The starting design is a nanobody directed at a hydrogenase maturation protease from Betaproteobacteria. It sits against the helices near the target's C-terminus and the tail that follows them. Every structure and every effect on binding described here is computed, and none is measured.

Target sequence: MHVVVIAVGNDARGDDALGPMLLTRVTEAGFTGVKTQLEFQLQVEHALDLAGADLVLFIDAAHGLRHPCELQELEPARATPAFSHALAPEAVLAVLEQLEGHAPPSFQLSVRGERFGLGEALSPLAEEAFDHAWELLATLLSAPGLLAWRRLAGMHRH

Starting nanobody: DVQLVESGGGLVQPGGSLRLSCAASGFTFSDYYMGWFRQAPGKEREFIGTIFPKSGLPWYAVSEKGRFTISRDNSKNTLYLQMNSLRPEDTAVYYCARVMFSSEDFAYNYWGQGTLVTVSS

Backbone model:
């Protein structure tokens, strides 16, 4: 089982540090078969970093979440979004699909943040969200499997 | 010796509420995901939801429509299911279970004897 975990975020911008911090915990825990990668933003060339993976997990901070964290399965984008300096994970998957005819099953762990200013510390809301997100992330990586990840992504919260 | 003992079932009228309890022993309760299932006569077991070991954050099956709330008290080794706005189709035996995730799916390696909930006029 080859799992690629890509965290997206900037640890100099308040709660955008959530992804980098979670990825540090993953590296320290030493999960078998897990390759980690940290990016400030996703680019087209990152599609090749996913090649050969059995599962892919993207981690990022998001504001406006009702819950501390959310897990969802991703699909390659049907059409490339308008150009910007950052791509959504779905666009990266679409590039890989064009190059290789398929993309690995991929998921996104979104972690609740509220403030993203340069030089800001992690907010109390994000500290709480970090603990919840870590508990889920450790579960996913301790015994990674497509059906288990789909089950968790298919669940919801009130 | 892992034990899970459900209680709190009974007869209730439509629109009523019940709270089920599950007393756990024989393992470190706070280390495990716990979950609730039900099985109506002649039907397959239906997953209701699971709850995170330490944070106590509940996650529900897509079919659950917000009438049920899962909670846990790790200091009492107890899992709860609050059921509101009960309907006759909620009539079933309700089981708590210890949940383990595997590379294939959920595994339910222990569950209790169940408690019967009957929703009837």
């Amino acid at each position: 089982m080859h799992v690629v975990v890509i965290a997206v975020g900037n640890d100099a911008r308040g709660d955008d540090a959530l992804g980098p911090m979670l990825l540090t915990r993953v590296t320290e825990a030493g999960f078998t078969g897990v390759k980690t990668q940290l990016e400030f933003q996703l680019q087209v060339e990152h599609a090749l970093d996913l090649a050969g993976a059995d599962l892919v997990l993207f981690i990022d901070a998001a504001h406006g979440l009702r819950h501390p964290c959310e897990l969802q399965e991703l699909e390659p984008a049907r059409a490339t979004p308008a150009f910007s300096h950052a791509l959504a994970p779905e666009a990266v998957l679409a590039v890989l699909e064009q190059l290789e005819g398929h993309a690995p099953p991929s998921f996104q762990l979104s972690v609740r943040g509220e403030r993203f200013g340069l030089g800001e510390a992690l907010s109390p809301l994000a500290e709480e969200a970090f603990d919840h997100a870590w508990e889920l992330l450790a579960t996913l990586l301790s015994a990674p499997g497509l059906l288990a990840w789909r089950r968790l992504a298919g669940m919801h919260r009130h | 010796d892992v034990q899970l003992v459900e209680s709190g079932g009974g007869l209730v009228q439509p629109g009523g509420s019940l709270r089920l309890s599950c007393a756990a022993s024989g393992f470190t309760f706070s280390d495990y995901y716990m979950g609730w299932f039900r099985q109506a006569p002649g039907k397959e077991r239906e997953f209701i939801g699971t709850i995170f070991p330490k944070s106590g954050l509940p996650w529900y099956a897509v079919s659950e429509k917000g009438r049920f709330t899962i909670s846990r008290d790790n200091s009492k080794n107890t899992l709860y299911l609050q059921m509101n706005s009960l309907r006759p189709e909620d009539t079933a035996v309700y089981y708590c279970a210890r949940v383990m995730f595997s590379s294939e799916d959920f595994a339910y390696n222990y569950w209790g004897q169940g408690t019967l909930v009957t929703v009837s006029s």

Residues are numbered sequentially along each chain, without an antibody numbering scheme. The nanobody's CDR2 covers one target helix, with F52, P53, K54 and S55 gathered around target E135, and Y33 of CDR1 hydrogen bonds to target T139 a turn further on. Framework residues meet the target's tail, from M155 to H158. In CDR3, F101 lies against target T139 and L152, while D105, F106 and Y108 surround target R151. Each round alters the incumbent, the best design so far, which at first is the starting design.

Round 1 makes the change E104→Y in CDR3, and predicted binding is sharply reduced. The glutamate only grazes target L147 and A148, yet with tyrosine the nanobody cannot be placed reliably on the target. Such light contacts do not explain so large a loss. The incumbent stays.

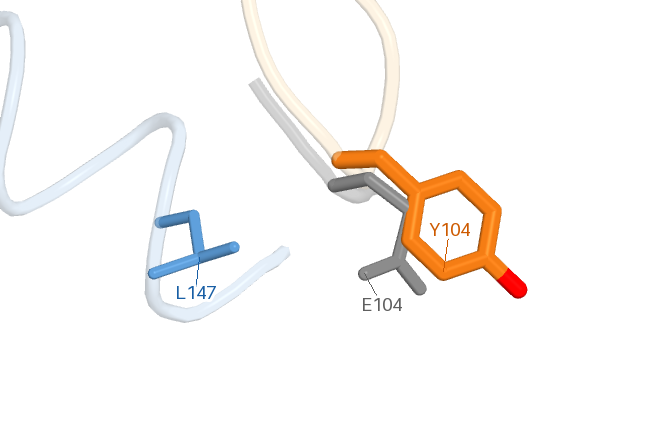
E104→Y beside target L147, with the old side chain in gray, the new one in orange and target residues in blue. In every panel, a dashed line is a polar contact in that particular model; the description keeps to bonds found in a majority of the models.

Round 2 pairs K54→L in CDR2 with F106→Y in CDR3, which together are predicted to diminish binding greatly. K54 rests against target E135 and shares a backbone hydrogen bond with it, while F106 lies against target R151 and M155. The variant has no dependable modelled position, and neither change can be singled out as the cause. Both are dropped.

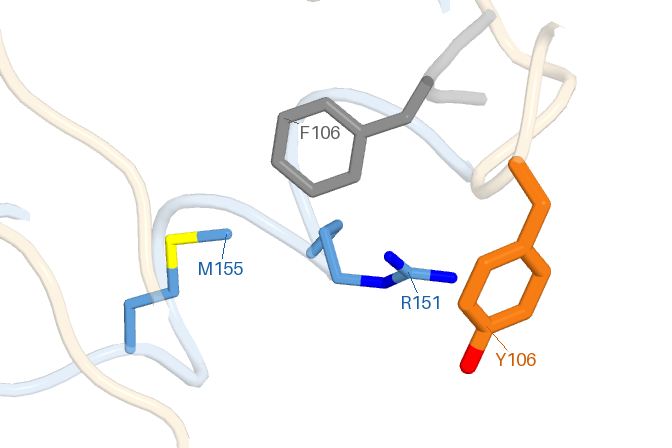
F106→Y near target R151 and M155, with the variant superimposed on the earlier design's pose.

Round 3 tries W59→Q in CDR2 and leaves predicted binding essentially unchanged. Tryptophan spans target L136, L152, M155 and R157, whereas glutamine reaches only M155, and the nanobody's P53 also loses touch with target E135. The contacts do not explain this tolerance, a reminder that a broad footprint need not make a residue essential. The incumbent keeps W59.

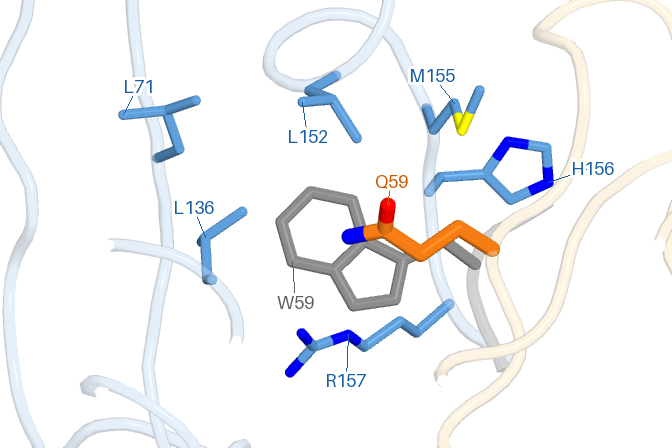
W59→Q among target L71, L136, L152, M155, H156 and R157.

In round 4, E104→L is predicted to diminish binding severely. The glutamate's faint contact with target L147 and A148 again gives way to a complex too uncertain to interpret. Since tyrosine and leucine both remove a negative charge, that charge may matter near the target's positive R151. E104 is retained.

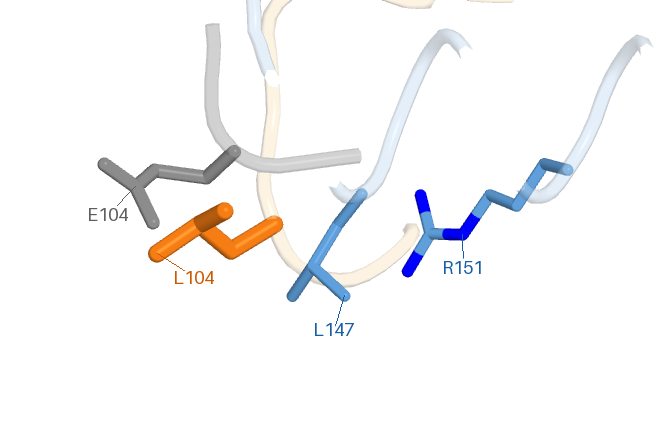
E104→L with target L147 and R151.

Round 5 introduces S55→T in CDR2, and predicted binding is greatly improved. Threonine preserves serine's hydrogen bonds to target H132 and E135, and extends its close packing from H132 to target D131 and E135. The likely advantage is the added methyl group, which can fill space along the helix without sacrificing the hydroxyl. This variant becomes the incumbent.

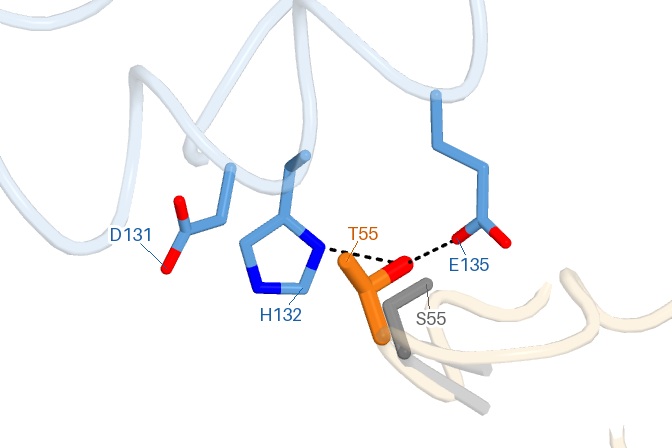
S55→T with target D131, H132 and E135.

With F101→N in CDR3, round 6 sees predicted binding much reduced. Phenylalanine bridges target T139 and L152, on separate helices, and the asparagine variant finds no convincing placement. A short, polar amide is probably a poor substitute for a ring on this largely nonpolar patch. F101 stays.

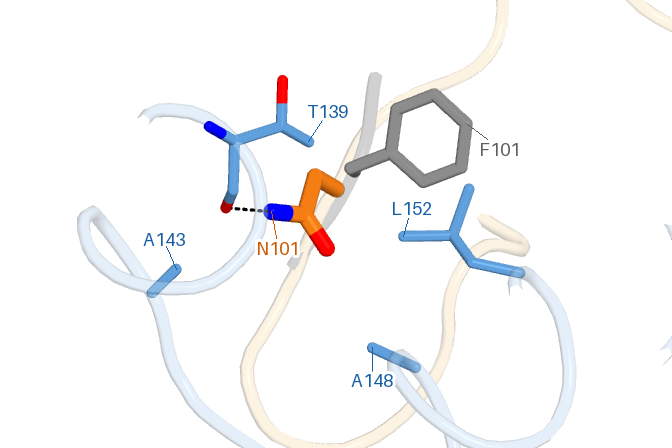
F101→N with target T139, A143, A148 and L152.

Round 7 brings Y33→H in CDR1, which is predicted to boost binding. Like tyrosine, histidine both touches target T139 and hydrogen bonds to it. The difference appears nearby, where the nanobody's F52 now reaches target T139 and L152. The smaller ring may let its neighbor settle closer while still supplying a polar partner for the threonine. H33 joins T55 in the incumbent.

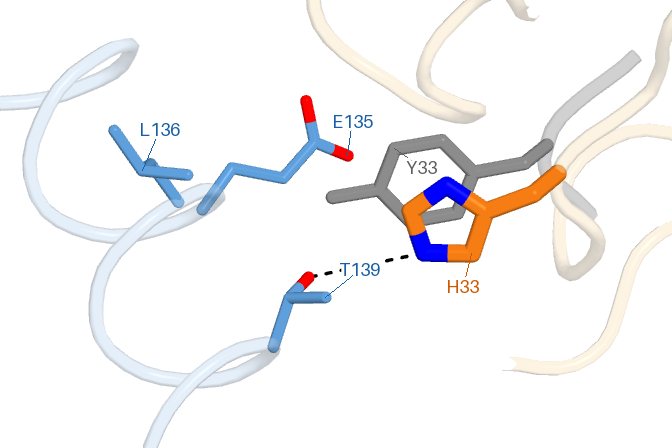
Y33→H with target E135, L136 and T139.

Round 8 tests T55→N, and predicted binding is reduced. Asparagine still hydrogen bonds to target E135 and touches H132, but it lacks threonine's snug fit against D131 and E135. Serine lacks it too, which suggests that threonine's branched shape adds something that hydrogen bonding alone does not. T55 is kept.

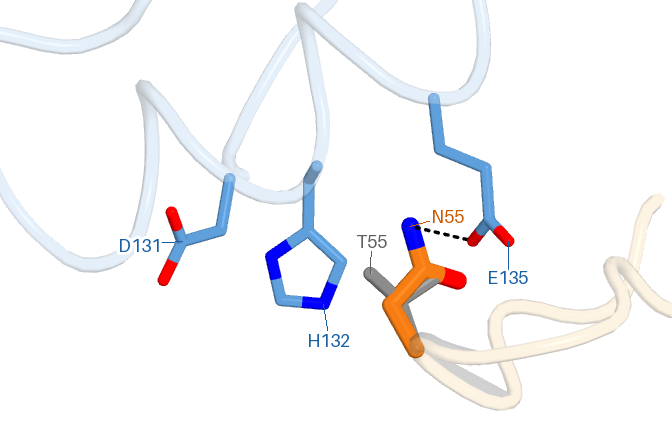
T55→N with target D131, H132 and E135.

The change in round 9, F101→Y, is predicted to diminish binding. Tyrosine meets target T139 and L152 just as phenylalanine does, but the nanobody's F52 loses its contact with T139. Taken with the asparagine result, this suggests a site that prefers a wholly nonpolar ring, where even an added hydroxyl is awkward. The incumbent stands.

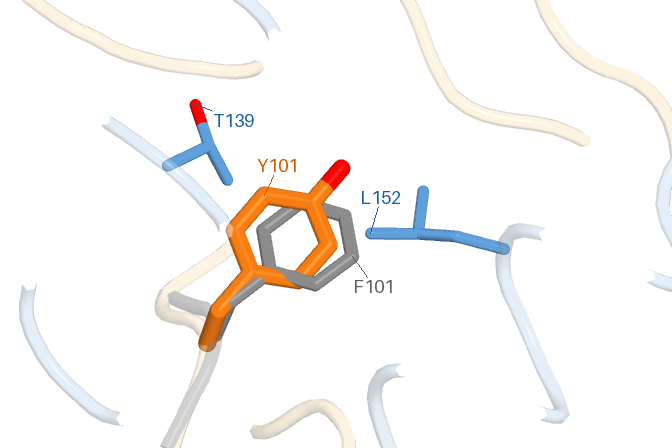
F101→Y with target T139 and L152.

Round 10 combines P53→K in CDR2 with D105→Q in CDR3, and predicted binding is heavily reduced. In the incumbent, P53 leans on target E135 and D105 forms a salt bridge with target R151. The variant yields no trustworthy arrangement to compare. Losing proline's rigidity, aspartate's charge or both could be responsible, and neither change is carried forward.

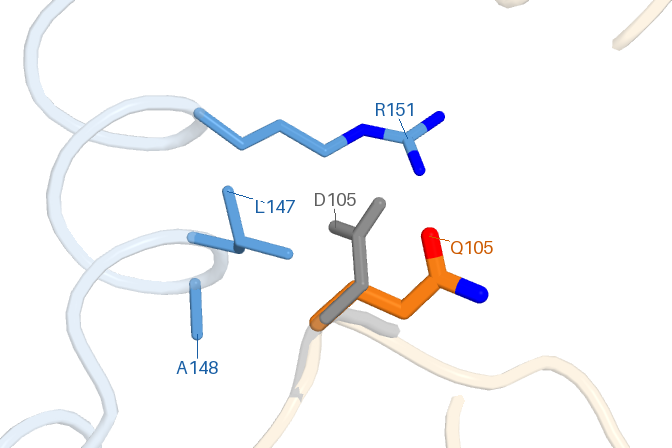
D105→Q with target L147, A148 and R151.

Round 11 alters adjacent CDR2 residues, F52→D and P53→A, and is predicted to diminish binding drastically. F52 covers target E135, L136, T139 and L152, with P53 also against E135, and once they are replaced the nanobody's position is uncertain. Aspartate would put a negative charge near a glutamate and two leucines, a plausible penalty, though its effect cannot be separated from the loss of proline. Both changes are discarded.

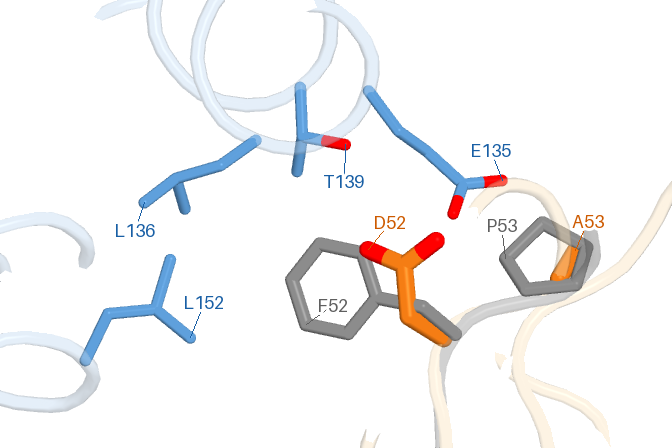
F52→D and P53→A near target E135, L136, T139 and L152, with the variant superimposed on the earlier design's pose.

In round 12, P58→W in CDR2 leaves predicted binding greatly reduced. Proline only brushes target H156 and R157, whereas tryptophan lies against target H158 and makes a backbone-to-backbone hydrogen bond with it. Elsewhere, however, the nanobody's T50 parts from target M155, its F52 parts from target T139, and its A61 loses a backbone hydrogen bond to target H156. The bulky replacement seems to gain a local hold by unsettling the wider interface. P58 remains.

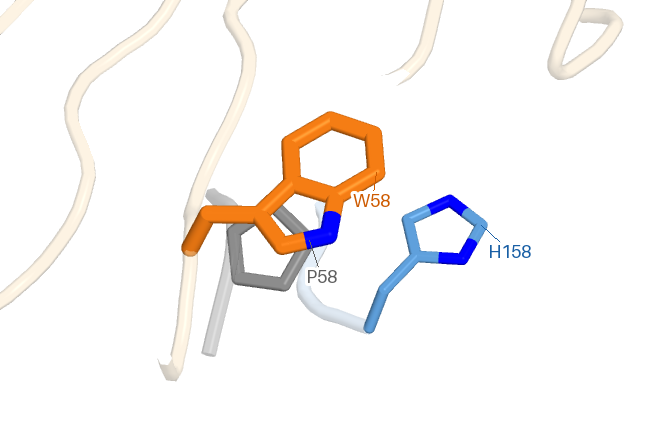
P58→W with target H158.

Round 13 makes the CDR2 change L57→F, and predicted binding is improved. In the incumbent, leucine touches only target H132. Phenylalanine keeps that contact and extends to the target's R157, H67 and P68, so its greater reach is a reasonable explanation. F57 enters the incumbent.

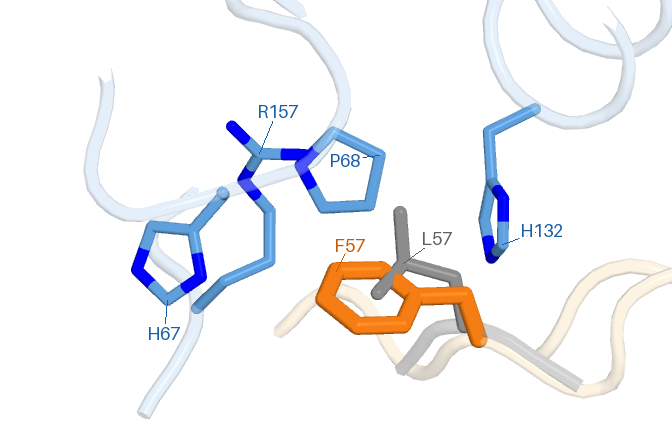
L57→F with target H67, P68, H132 and R157.

Round 14 couples F57→M with M100→D in CDR3, and the pair is predicted to boost binding. Methionine at 57 holds on to target H132 and R157 but gives up the target's H67 and P68. Position 100, previously without a steady contact, now just reaches target R151. The nanobody's F101 gains contact with target A148 and M155 and a backbone hydrogen bond to R151, while its D105 loses the salt bridge to that arginine. The new negative charge may help CDR3 resettle around R151, but neither change is tested alone, so the credit belongs to the pair. Both are carried forward.

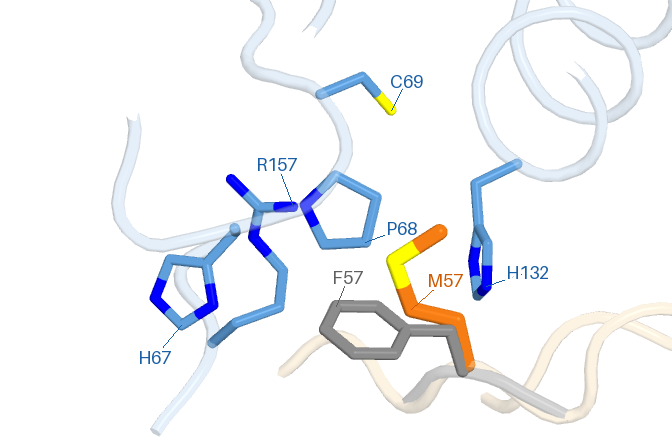
F57→M with target H67, P68, C69, H132 and R157.

Round 15 applies K54→L by itself, and predicted binding is reduced. Leucine preserves the contact and backbone hydrogen bond with target E135. The nanobody's T55 and E104 pick up target D131 and L147 respectively, but its F101 loses target A148 and the hydrogen bond to R151. Lysine's positive charge may suit this acidic stretch of helix even without a salt bridge. K54 stays.

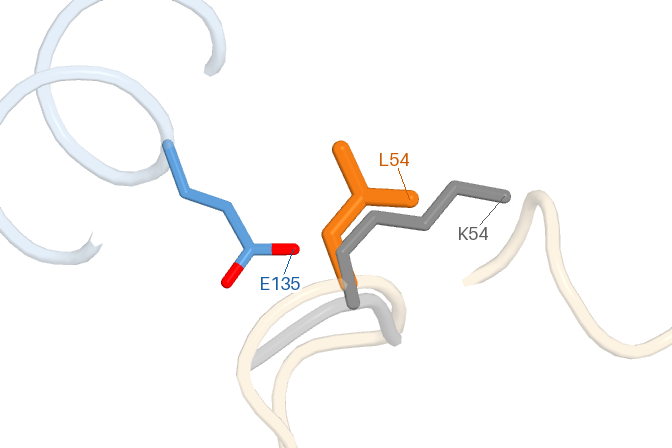
K54→L with target E135.

In round 16, H33→S is predicted to diminish binding. Histidine's contact and hydrogen bond with target T139 disappear, and serine, probably too short, finds no lasting partner. The nanobody's F52 moves onto T139, but its P53 loses target E135 and its F101 loses target A148 and the bond to R151. The incumbent keeps H33.

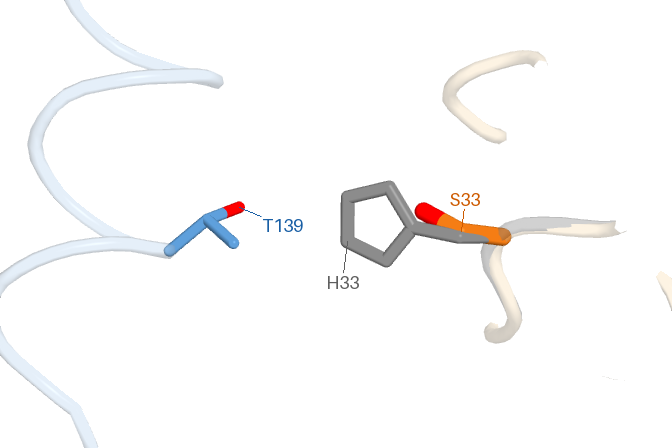
H33→S with target T139.

Round 17 tries H33→R, and predicted binding is reduced. Arginine also fails to engage the target steadily, and the nanobody's F52 again picks up target T139 without making good the loss. Length alone is apparently not enough: a ring, whether histidine or tyrosine, seems better able to hold a polar group against this threonine. The change is set aside.

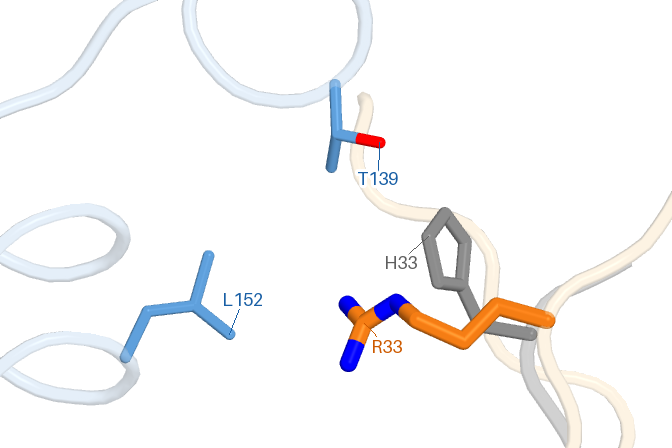
H33→R with target T139 and L152.

Round 18 joins K54→D with S103→D in CDR3, a combination predicted to diminish binding. Both positions retain their backbone hydrogen bonds, to target E135 and R151 respectively. However, D54 places a negative charge close to E135, and the nanobody's P53 loses contact with that glutamate. Repulsion is a likely contributor, although an effect of D103 cannot be excluded. Neither change is kept.

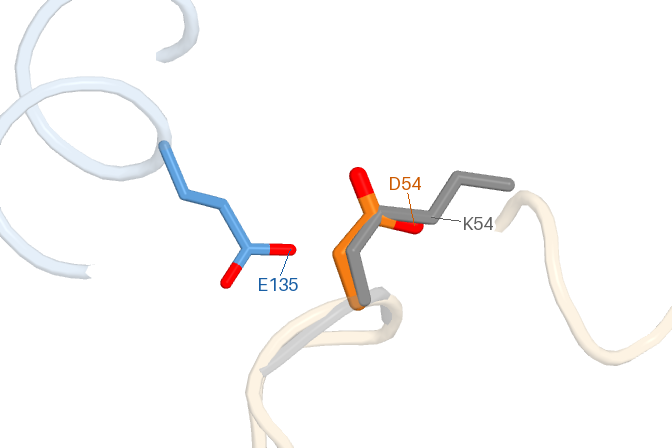
K54→D with target E135.

The best design of the series is the incumbent from round 14. It differs from the start by Y33→H, S55→T, L57→M and M100→D, its predicted binding is greatly improved, and its interface is modelled with confidence.

Final nanobody: DVQLVESGGGLVQPGGSLRLSCAASGFTFSDYHMGWFRQAPGKEREFIGTIFPKTGMPWYAVSEKGRFTISRDNSKNTLYLQMNSLRPEDTAVYYCARVDFSSEDFAYNYWGQGTLVTVSS

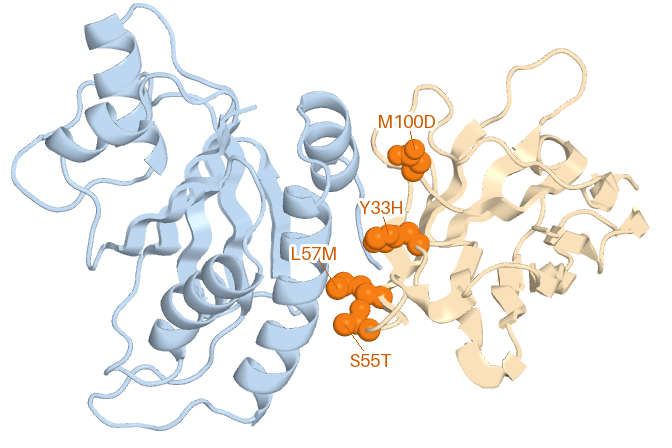
The whole final complex, with the target in pale blue, the nanobody in pale orange and the side chains that differ from the start as orange spheres.

Along the target helix from D131 to T139, the predictions favor a binder with a compact hydrogen-bonding ring, histidine, at 33, a small branched alcohol, threonine, at 55, and a positive lysine at 54. The nanobody's F52 and P53 are best left in place, although they are only altered in paired changes. At 57, a side chain that reaches both target H132 and R157 does well, either phenylalanine or methionine accompanied by D100.

Around target R151, L152 and M155, the predictions favor a nonpolar phenylalanine at 101 and glutamate at 104, in a CDR3 that meets the arginine with backbone hydrogen bonds and the ring of F106. The target's tail is held by the nanobody's F47, T50, Y60, A61, E64 and F68, and position 59 tolerates glutamine. The choices predicted to be worth avoiding are polar groups at 101, tyrosine or leucine at 104, serine or arginine at 33, asparagine at 55, a bulky tryptophan in place of P58, leucine at 54 and, probably, any new negative charge beside target E135.